Scientist: Which surface of the target does this antibody Fv cover?

Colleague: A patch of strands, loops and helix on TusB, a sulfur transfer complex subunit from Gallibacterium. Structures and binding outcomes alike are computed here, not measured.

Scientist: The target is: MLYTFANRQYDIQWLQQIFQQLTAQDMVLLWQDGVLLPLKYPTLFNQLAQYLLLENDVAARGIAPVLSKIATNAKCIDLSQTVQITEDYYPQINL

The starting design is: VH: QVQLVQSGAEVKKPGASVKVSCKAFGYTFTRYDIHWVRQAPGQGLEWVGWINPKVGKTNYAQKFQGRVTMTRDTSISTAYMELSRLRSDDTAVYYCARGMRYFNQLDIWGQGTMVTVSS VL: DIQMTQSPSSVSASVGDRVTIACRASESVGSDLNWYQQRPGKAPQLLIYAASNLQSGVPSRFSGSGSGTDFTLTINSLQPEDFATYYCQQSDSSSLTFGGGTKLEIK

Numbering is sequential along each chain. HC and LC mark the antibody's heavy and light chains; unmarked residues are the target's. Would LC Ser31 to Asp be expected to raise or lower binding?

Colleague: Lower it sharply, most likely. The CDR-L1 serine rests against Thr72 and hydrogen-bonds to it, including backbone to backbone. The variant has no reliable pose; a carboxylate may fit poorly so close to that loop.

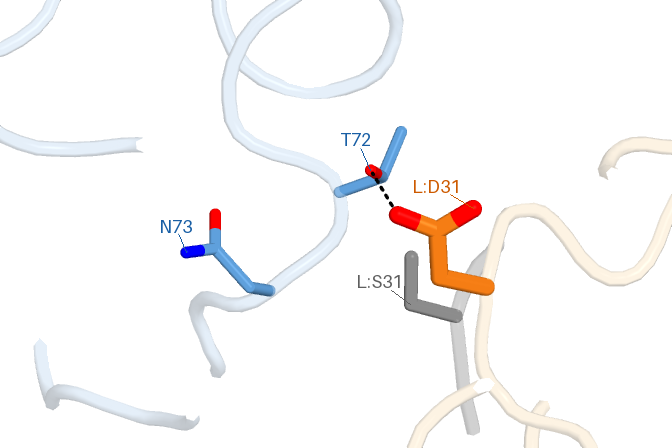
LC Ser31 to Asp beside Thr72 and Asn73, with the old side chain gray, the new orange and target residues blue. Here and below, any dashes link polar atoms that lie close in one sampled model; a bond that most other predictions lack is treated as absent in the text.

Scientist: What does HC Arg31 to Asn do to the strength of the complex?

Colleague: It is predicted to weaken it greatly. The CDR-H1 arginine hydrogen-bonds to the backbone of Asp88. Asparagine is shorter and uncharged, perhaps a poor match for this acidic spot, and the variant's placement is uncertain.

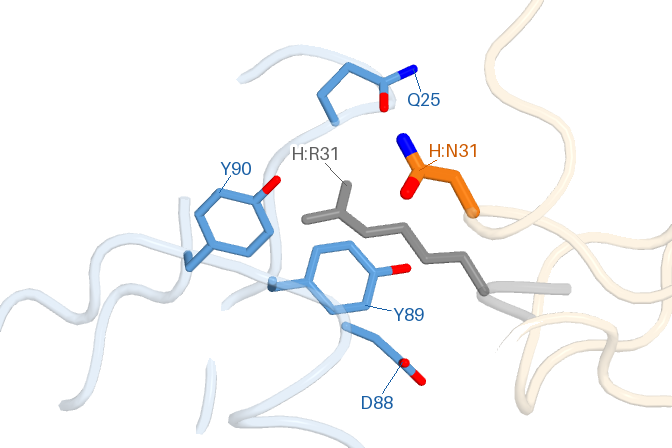
HC Arg31 to Asn, with Asp88, Tyr89 and Tyr90.

Scientist: Is the HC Leu106 to Phe variant expected to bind worse?

Colleague: Yes, far worse in the prediction. This CDR-H3 leucine has no lasting target contact and the variant no dependable pose, so contacts don't explain it. A larger ring might disturb the loop.

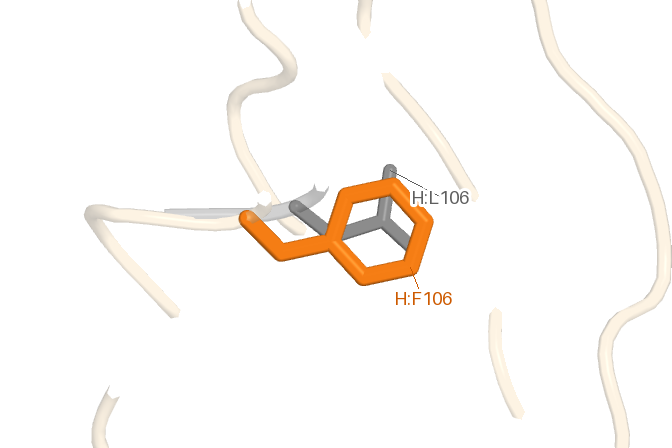
HC Leu106 to Phe, with no target residue near enough to draw.

Scientist: Does HC Asn52 to Leu give a stronger or weaker binder than the running best?

Colleague: Much weaker, as modelled. The CDR-H2 asparagine hydrogen-bonds to Gln84 on a target helix. No convincing pose emerges with leucine, whose side chain is similar in size but cannot hydrogen-bond.

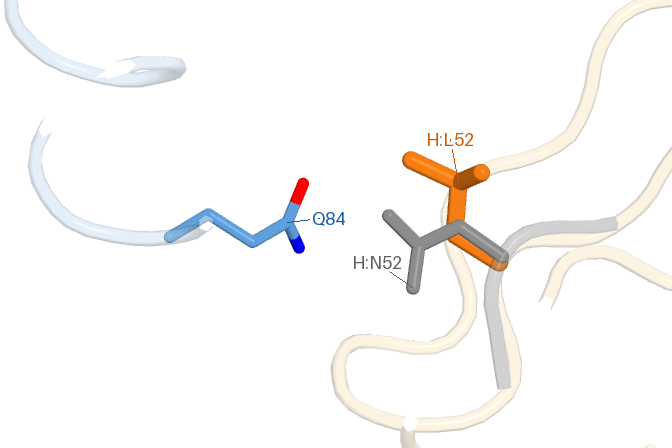
HC Asn52 to Leu, laid onto the earlier design's pose, with Gln84.

Scientist: Would LC Ser31 to Thr be expected to raise or lower binding?

Colleague: Lower it, most likely, though less severely than aspartate. Threonine keeps a hydroxyl, yet serine's fit against Thr72 is not reliably reproduced. The extra methyl group may crowd that close approach.

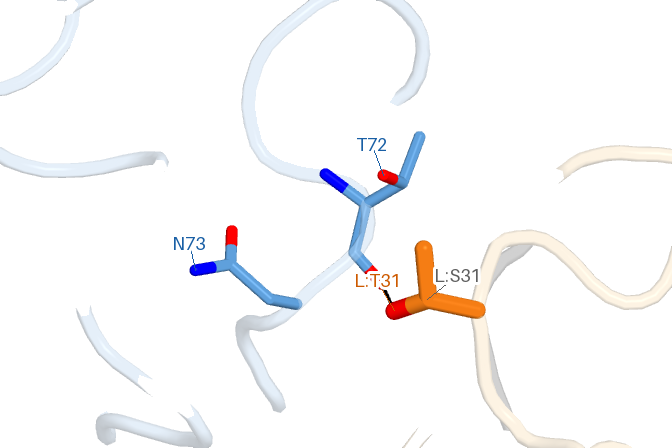
LC Ser31 to Thr, with Thr72 and Asn73.

Scientist: What does HC Arg101 to His do to the complex?

Colleague: It weakens it markedly in the prediction. The CDR-H3 arginine lies against Gln84 and forms a salt bridge with Asp88. Shorter and mostly neutral, histidine probably cannot do both, and its position is unresolved.

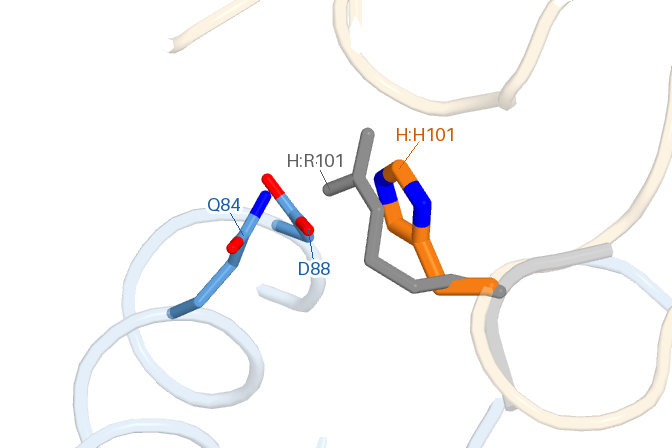
HC Arg101 to His, with Gln84 and Asp88.

Scientist: Is the LC Asp92 to Ile variant predicted to bind worse?

Colleague: Yes, it is expected to be far worse. The CDR-L3 aspartate only grazes Lys75, and the variant cannot be placed with confidence. So slight a contact doesn't explain the drop; isoleucine's branching near the backbone might strain the loop.

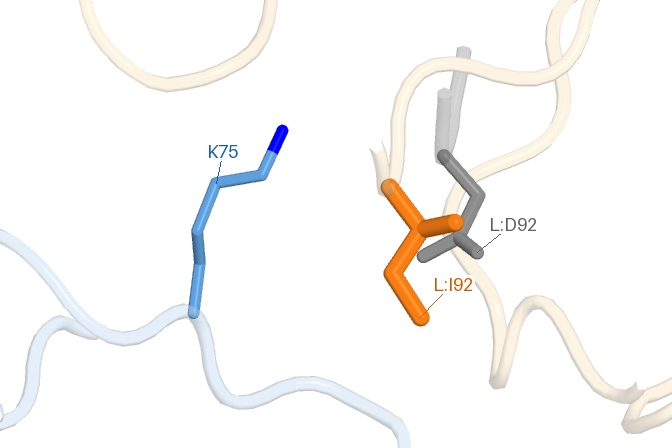
LC Asp92 to Ile, with Lys75.

Scientist: Is the HC Tyr102 to Arg variant stronger or weaker?

Colleague: Far weaker, by prediction. The CDR-H3 tyrosine nestles against Ile77, Gln81 and Ile85, and hydrogen-bonds to Gln84 and the Gln81 backbone, while its own backbone bonds to Lys75. Arginine gives no settled pose, plausibly because a flexible, charged chain suits this partly hydrophobic surface badly.

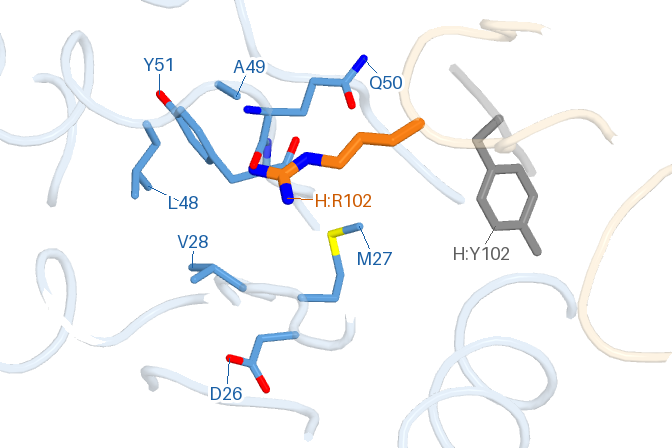
HC Tyr102 to Arg, laid onto the earlier design's pose, with Met27, Gln50 and Tyr51 among the residues drawn.

Scientist: Relative to the running best, would LC Asp32 to Phe be expected to raise or lower binding?

Colleague: It is predicted to raise it, and this step becomes the running best. The CDR-L1 aspartate's salt bridge with Lys75 gives way to a ring lying across Asn73, Ala74 and Lys75. LC Ser31 also gains contact with Asn73, while Gln50 loses its hydrogen bond with HC Gln105 and its packing with LC Ala50. Covering this stretch seems worth more than a charge pair that must compete with water.

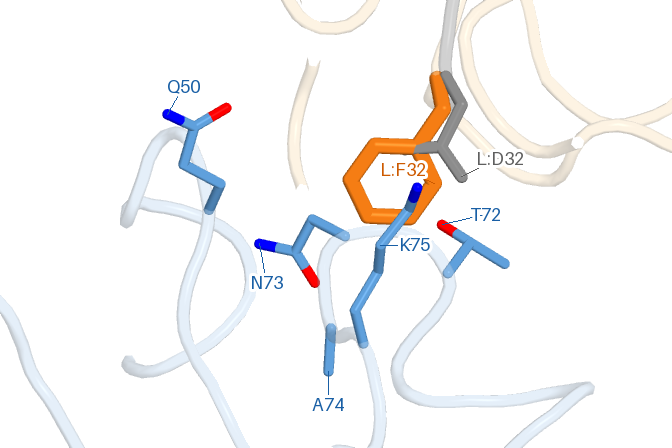
LC Asp32 to Phe, with Gln50, Asn73, Ala74 and Lys75.

Scientist: With LC Phe32 carried forward, what does HC Tyr102 to Ile do to the complex?

Colleague: It is predicted to weaken it severely. Tyrosine still sits against Ile77, Gln81 and Ile85 and bonds to Gln84, whereas isoleucine yields no trustworthy pose. Taken with arginine, this suggests the site needs the ring, its hydroxyl or both.

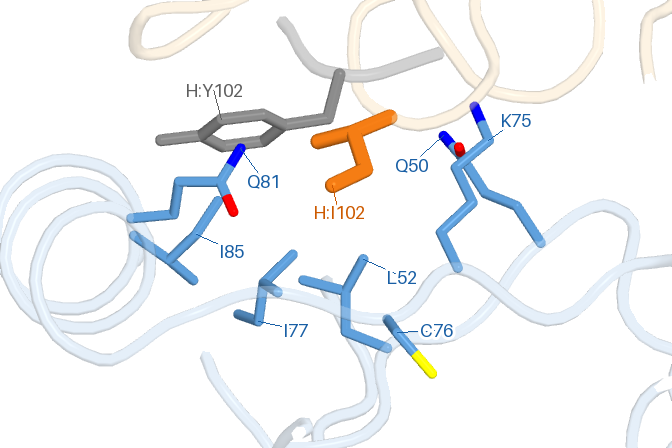
HC Tyr102 to Ile, with Lys75, Ile77, Gln81 and Ile85.

Scientist: Is the LC Phe32 to Trp variant expected to bind worse?

Colleague: Yes, much worse as computed. Phenylalanine fits along Asn73, Ala74 and Lys75, but tryptophan leaves the docking uncertain. Its double ring may be too large for the space.

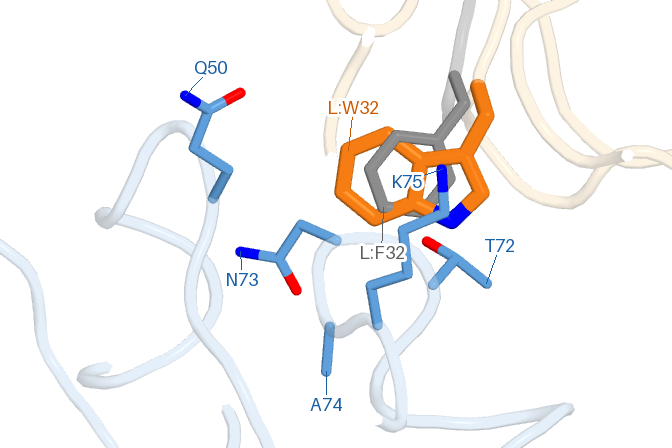
LC Phe32 to Trp, with Asn73, Ala74 and Lys75.

Scientist: Is the LC Ser52 to Lys variant stronger or weaker than the running best?

Colleague: Stronger, the prediction says, so this mutation joins LC Phe32 in the running best. The CDR-L2 serine has no consistent target contact, while lysine hydrogen-bonds to the backbone of Asn46. Its length presumably brings a donor to a carbonyl that serine cannot reach.

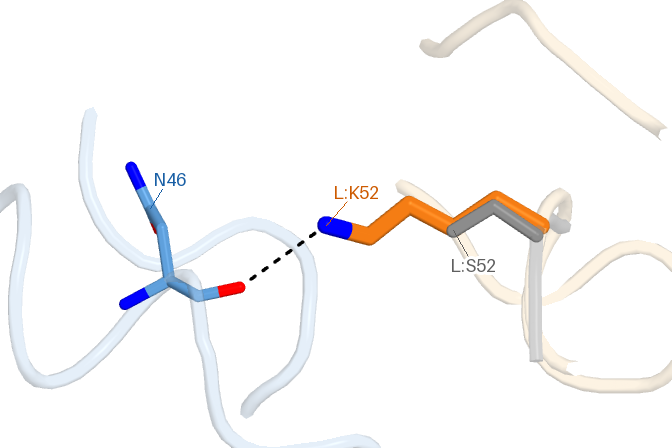
LC Ser52 to Lys, with Asn46.

Scientist: Would HC Phe103 to Ile be expected to raise or lower binding?

Colleague: Lower it a great deal, most likely. This CDR-H3 ring is bedded against Met27, Gln50, Tyr51, Leu52 and Lys75. Isoleucine is also hydrophobic but finds no clear pose, suggesting that a broad, flat shape matters.

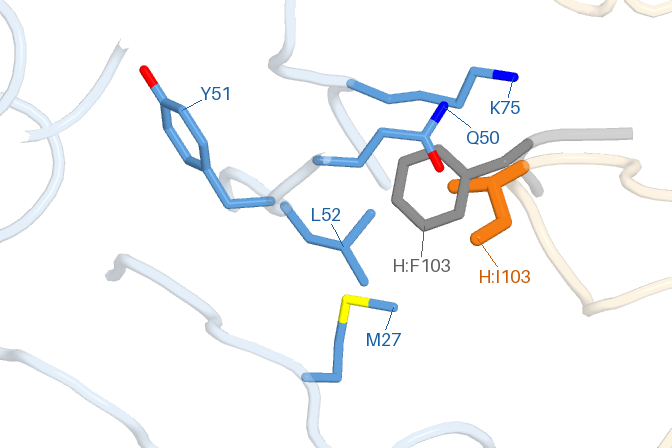
HC Phe103 to Ile, with Met27, Gln50, Tyr51, Leu52 and Lys75.

Scientist: What does LC Lys52 to Arg do to the strength of the complex?

Colleague: Nothing notable is predicted, so lysine stays. Arginine makes the same hydrogen bond to the Asn46 backbone, and either long, positive donor appears to serve.

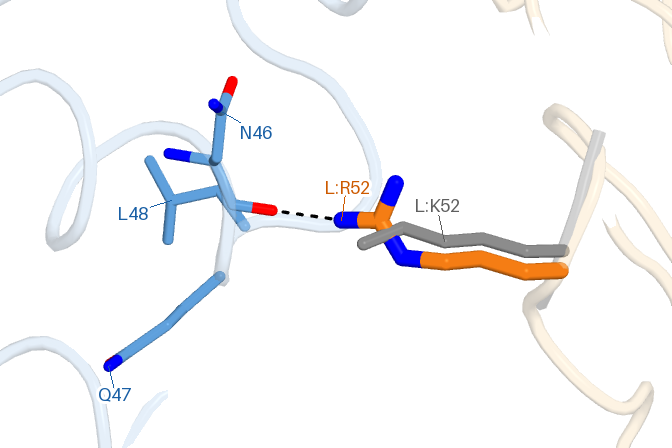
LC Lys52 to Arg, with Asn46, Gln47 and Leu48.

Scientist: Is the HC Arg31 to Lys variant expected to bind worse?

Colleague: No, about equally as modelled, and arginine stays. Arginine leans on Asp88 and bonds to its backbone; lysine merely brushes it, while HC Tyr102 gains contact with Leu52. Given the asparagine result, length or positive charge may matter more than that hydrogen bond.

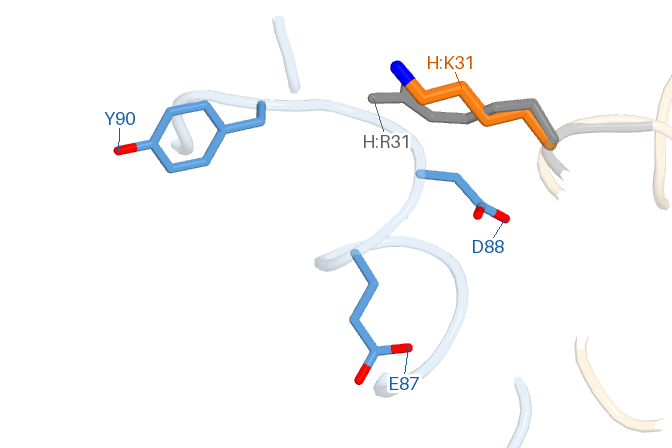
HC Arg31 to Lys, with Glu87, Asp88 and Tyr90.

Scientist: Does LC Phe32 to Thr give a stronger or weaker binder?

Colleague: Weaker, by prediction. The ring's packing shrinks to glancing contact with Thr72 and Lys75. The backbones of HC Tyr102 and LC Ser91 lose their hydrogen bonds to Lys75, and LC Tyr49 leaves Gln50. HC Gln105 and LC Ala50 regain Gln50, and HC Lys54 settles against Glu87, apparently without making up the loss. Threonine is probably too small to cover this stretch.

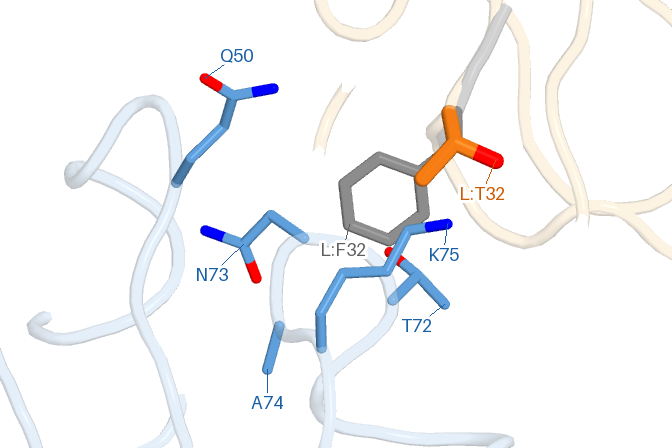
LC Phe32 to Thr, with Gln50, Thr72, Asn73, Ala74 and Lys75.

Scientist: Would LC Asp92 to Tyr be expected to raise or lower binding?

Colleague: Neither; predicted binding is about unchanged, so this step is not kept. Where aspartate skims Lys75, tyrosine hydrogen-bonds to it through its own backbone, while HC Arg101 loses its packing against Gln84. The negative charge looks dispensable, which hints that isoleucine's problem is shape, although that mutation sits in a different background.

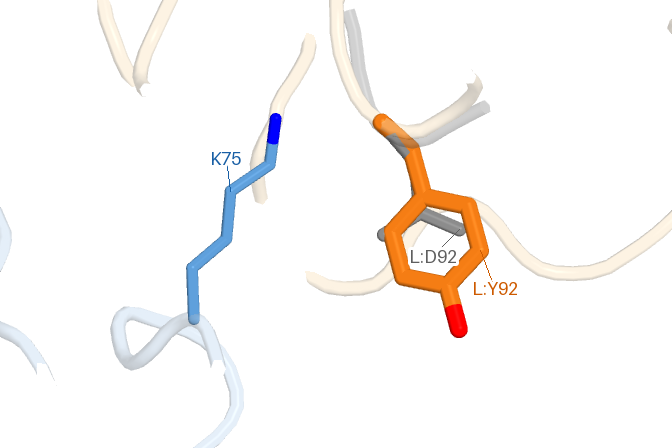
LC Asp92 to Tyr, with Lys75.

Scientist: Which design ranks best overall?

Colleague: The one carrying LC Asp32 to Phe and LC Ser52 to Lys. It is predicted to bind far better than the start, with moderate confidence in the modelled interface.

Its sequence is: VH: QVQLVQSGAEVKKPGASVKVSCKAFGYTFTRYDIHWVRQAPGQGLEWVGWINPKVGKTNYAQKFQGRVTMTRDTSISTAYMELSRLRSDDTAVYYCARGMRYFNQLDIWGQGTMVTVSS VL: DIQMTQSPSSVSASVGDRVTIACRASESVGSFLNWYQQRPGKAPQLLIYAAKNLQSGVPSRFSGSGSGTDFTLTINSLQPEDFATYYCQQSDSSSLTFGGGTKLEIK

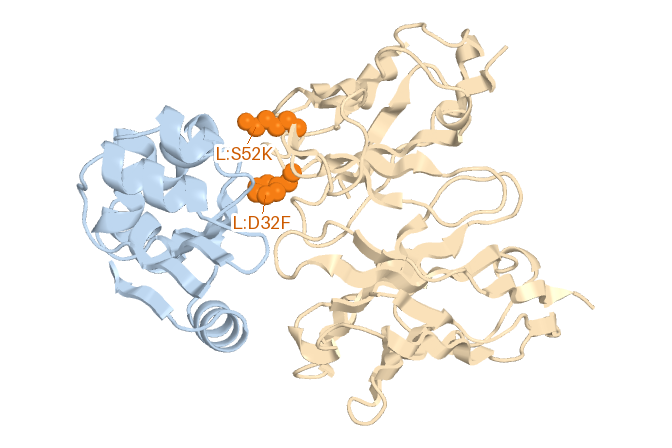
The whole final complex, target pale blue and binder pale orange, with LC Phe32 and LC Lys52 as orange spheres.

Scientist: So what does this target want from a binder?

Colleague: The predictions favor an aromatic core, with HC Tyr102 against Ile77, Gln81 and Ile85, and HC Phe103 over Met27, Tyr51 and Leu52. Along the polar, acidic helix they favor HC Asn52 bonding to Gln84, HC Arg101 pairing with Asp88, and arginine or lysine at HC position 31.

On the light chain, they favor a small serine at LC position 31 against Thr72, phenylalanine at LC position 32 across Asn73 to Lys75, and a long, positive donor at LC position 52 reaching Asn46. They disfavor replacing the core rings with the nonaromatic residues tried, enlarging LC Ser31 or HC Leu106, putting isoleucine at LC position 92, or exchanging LC Phe32 for bulkier tryptophan or smaller threonine.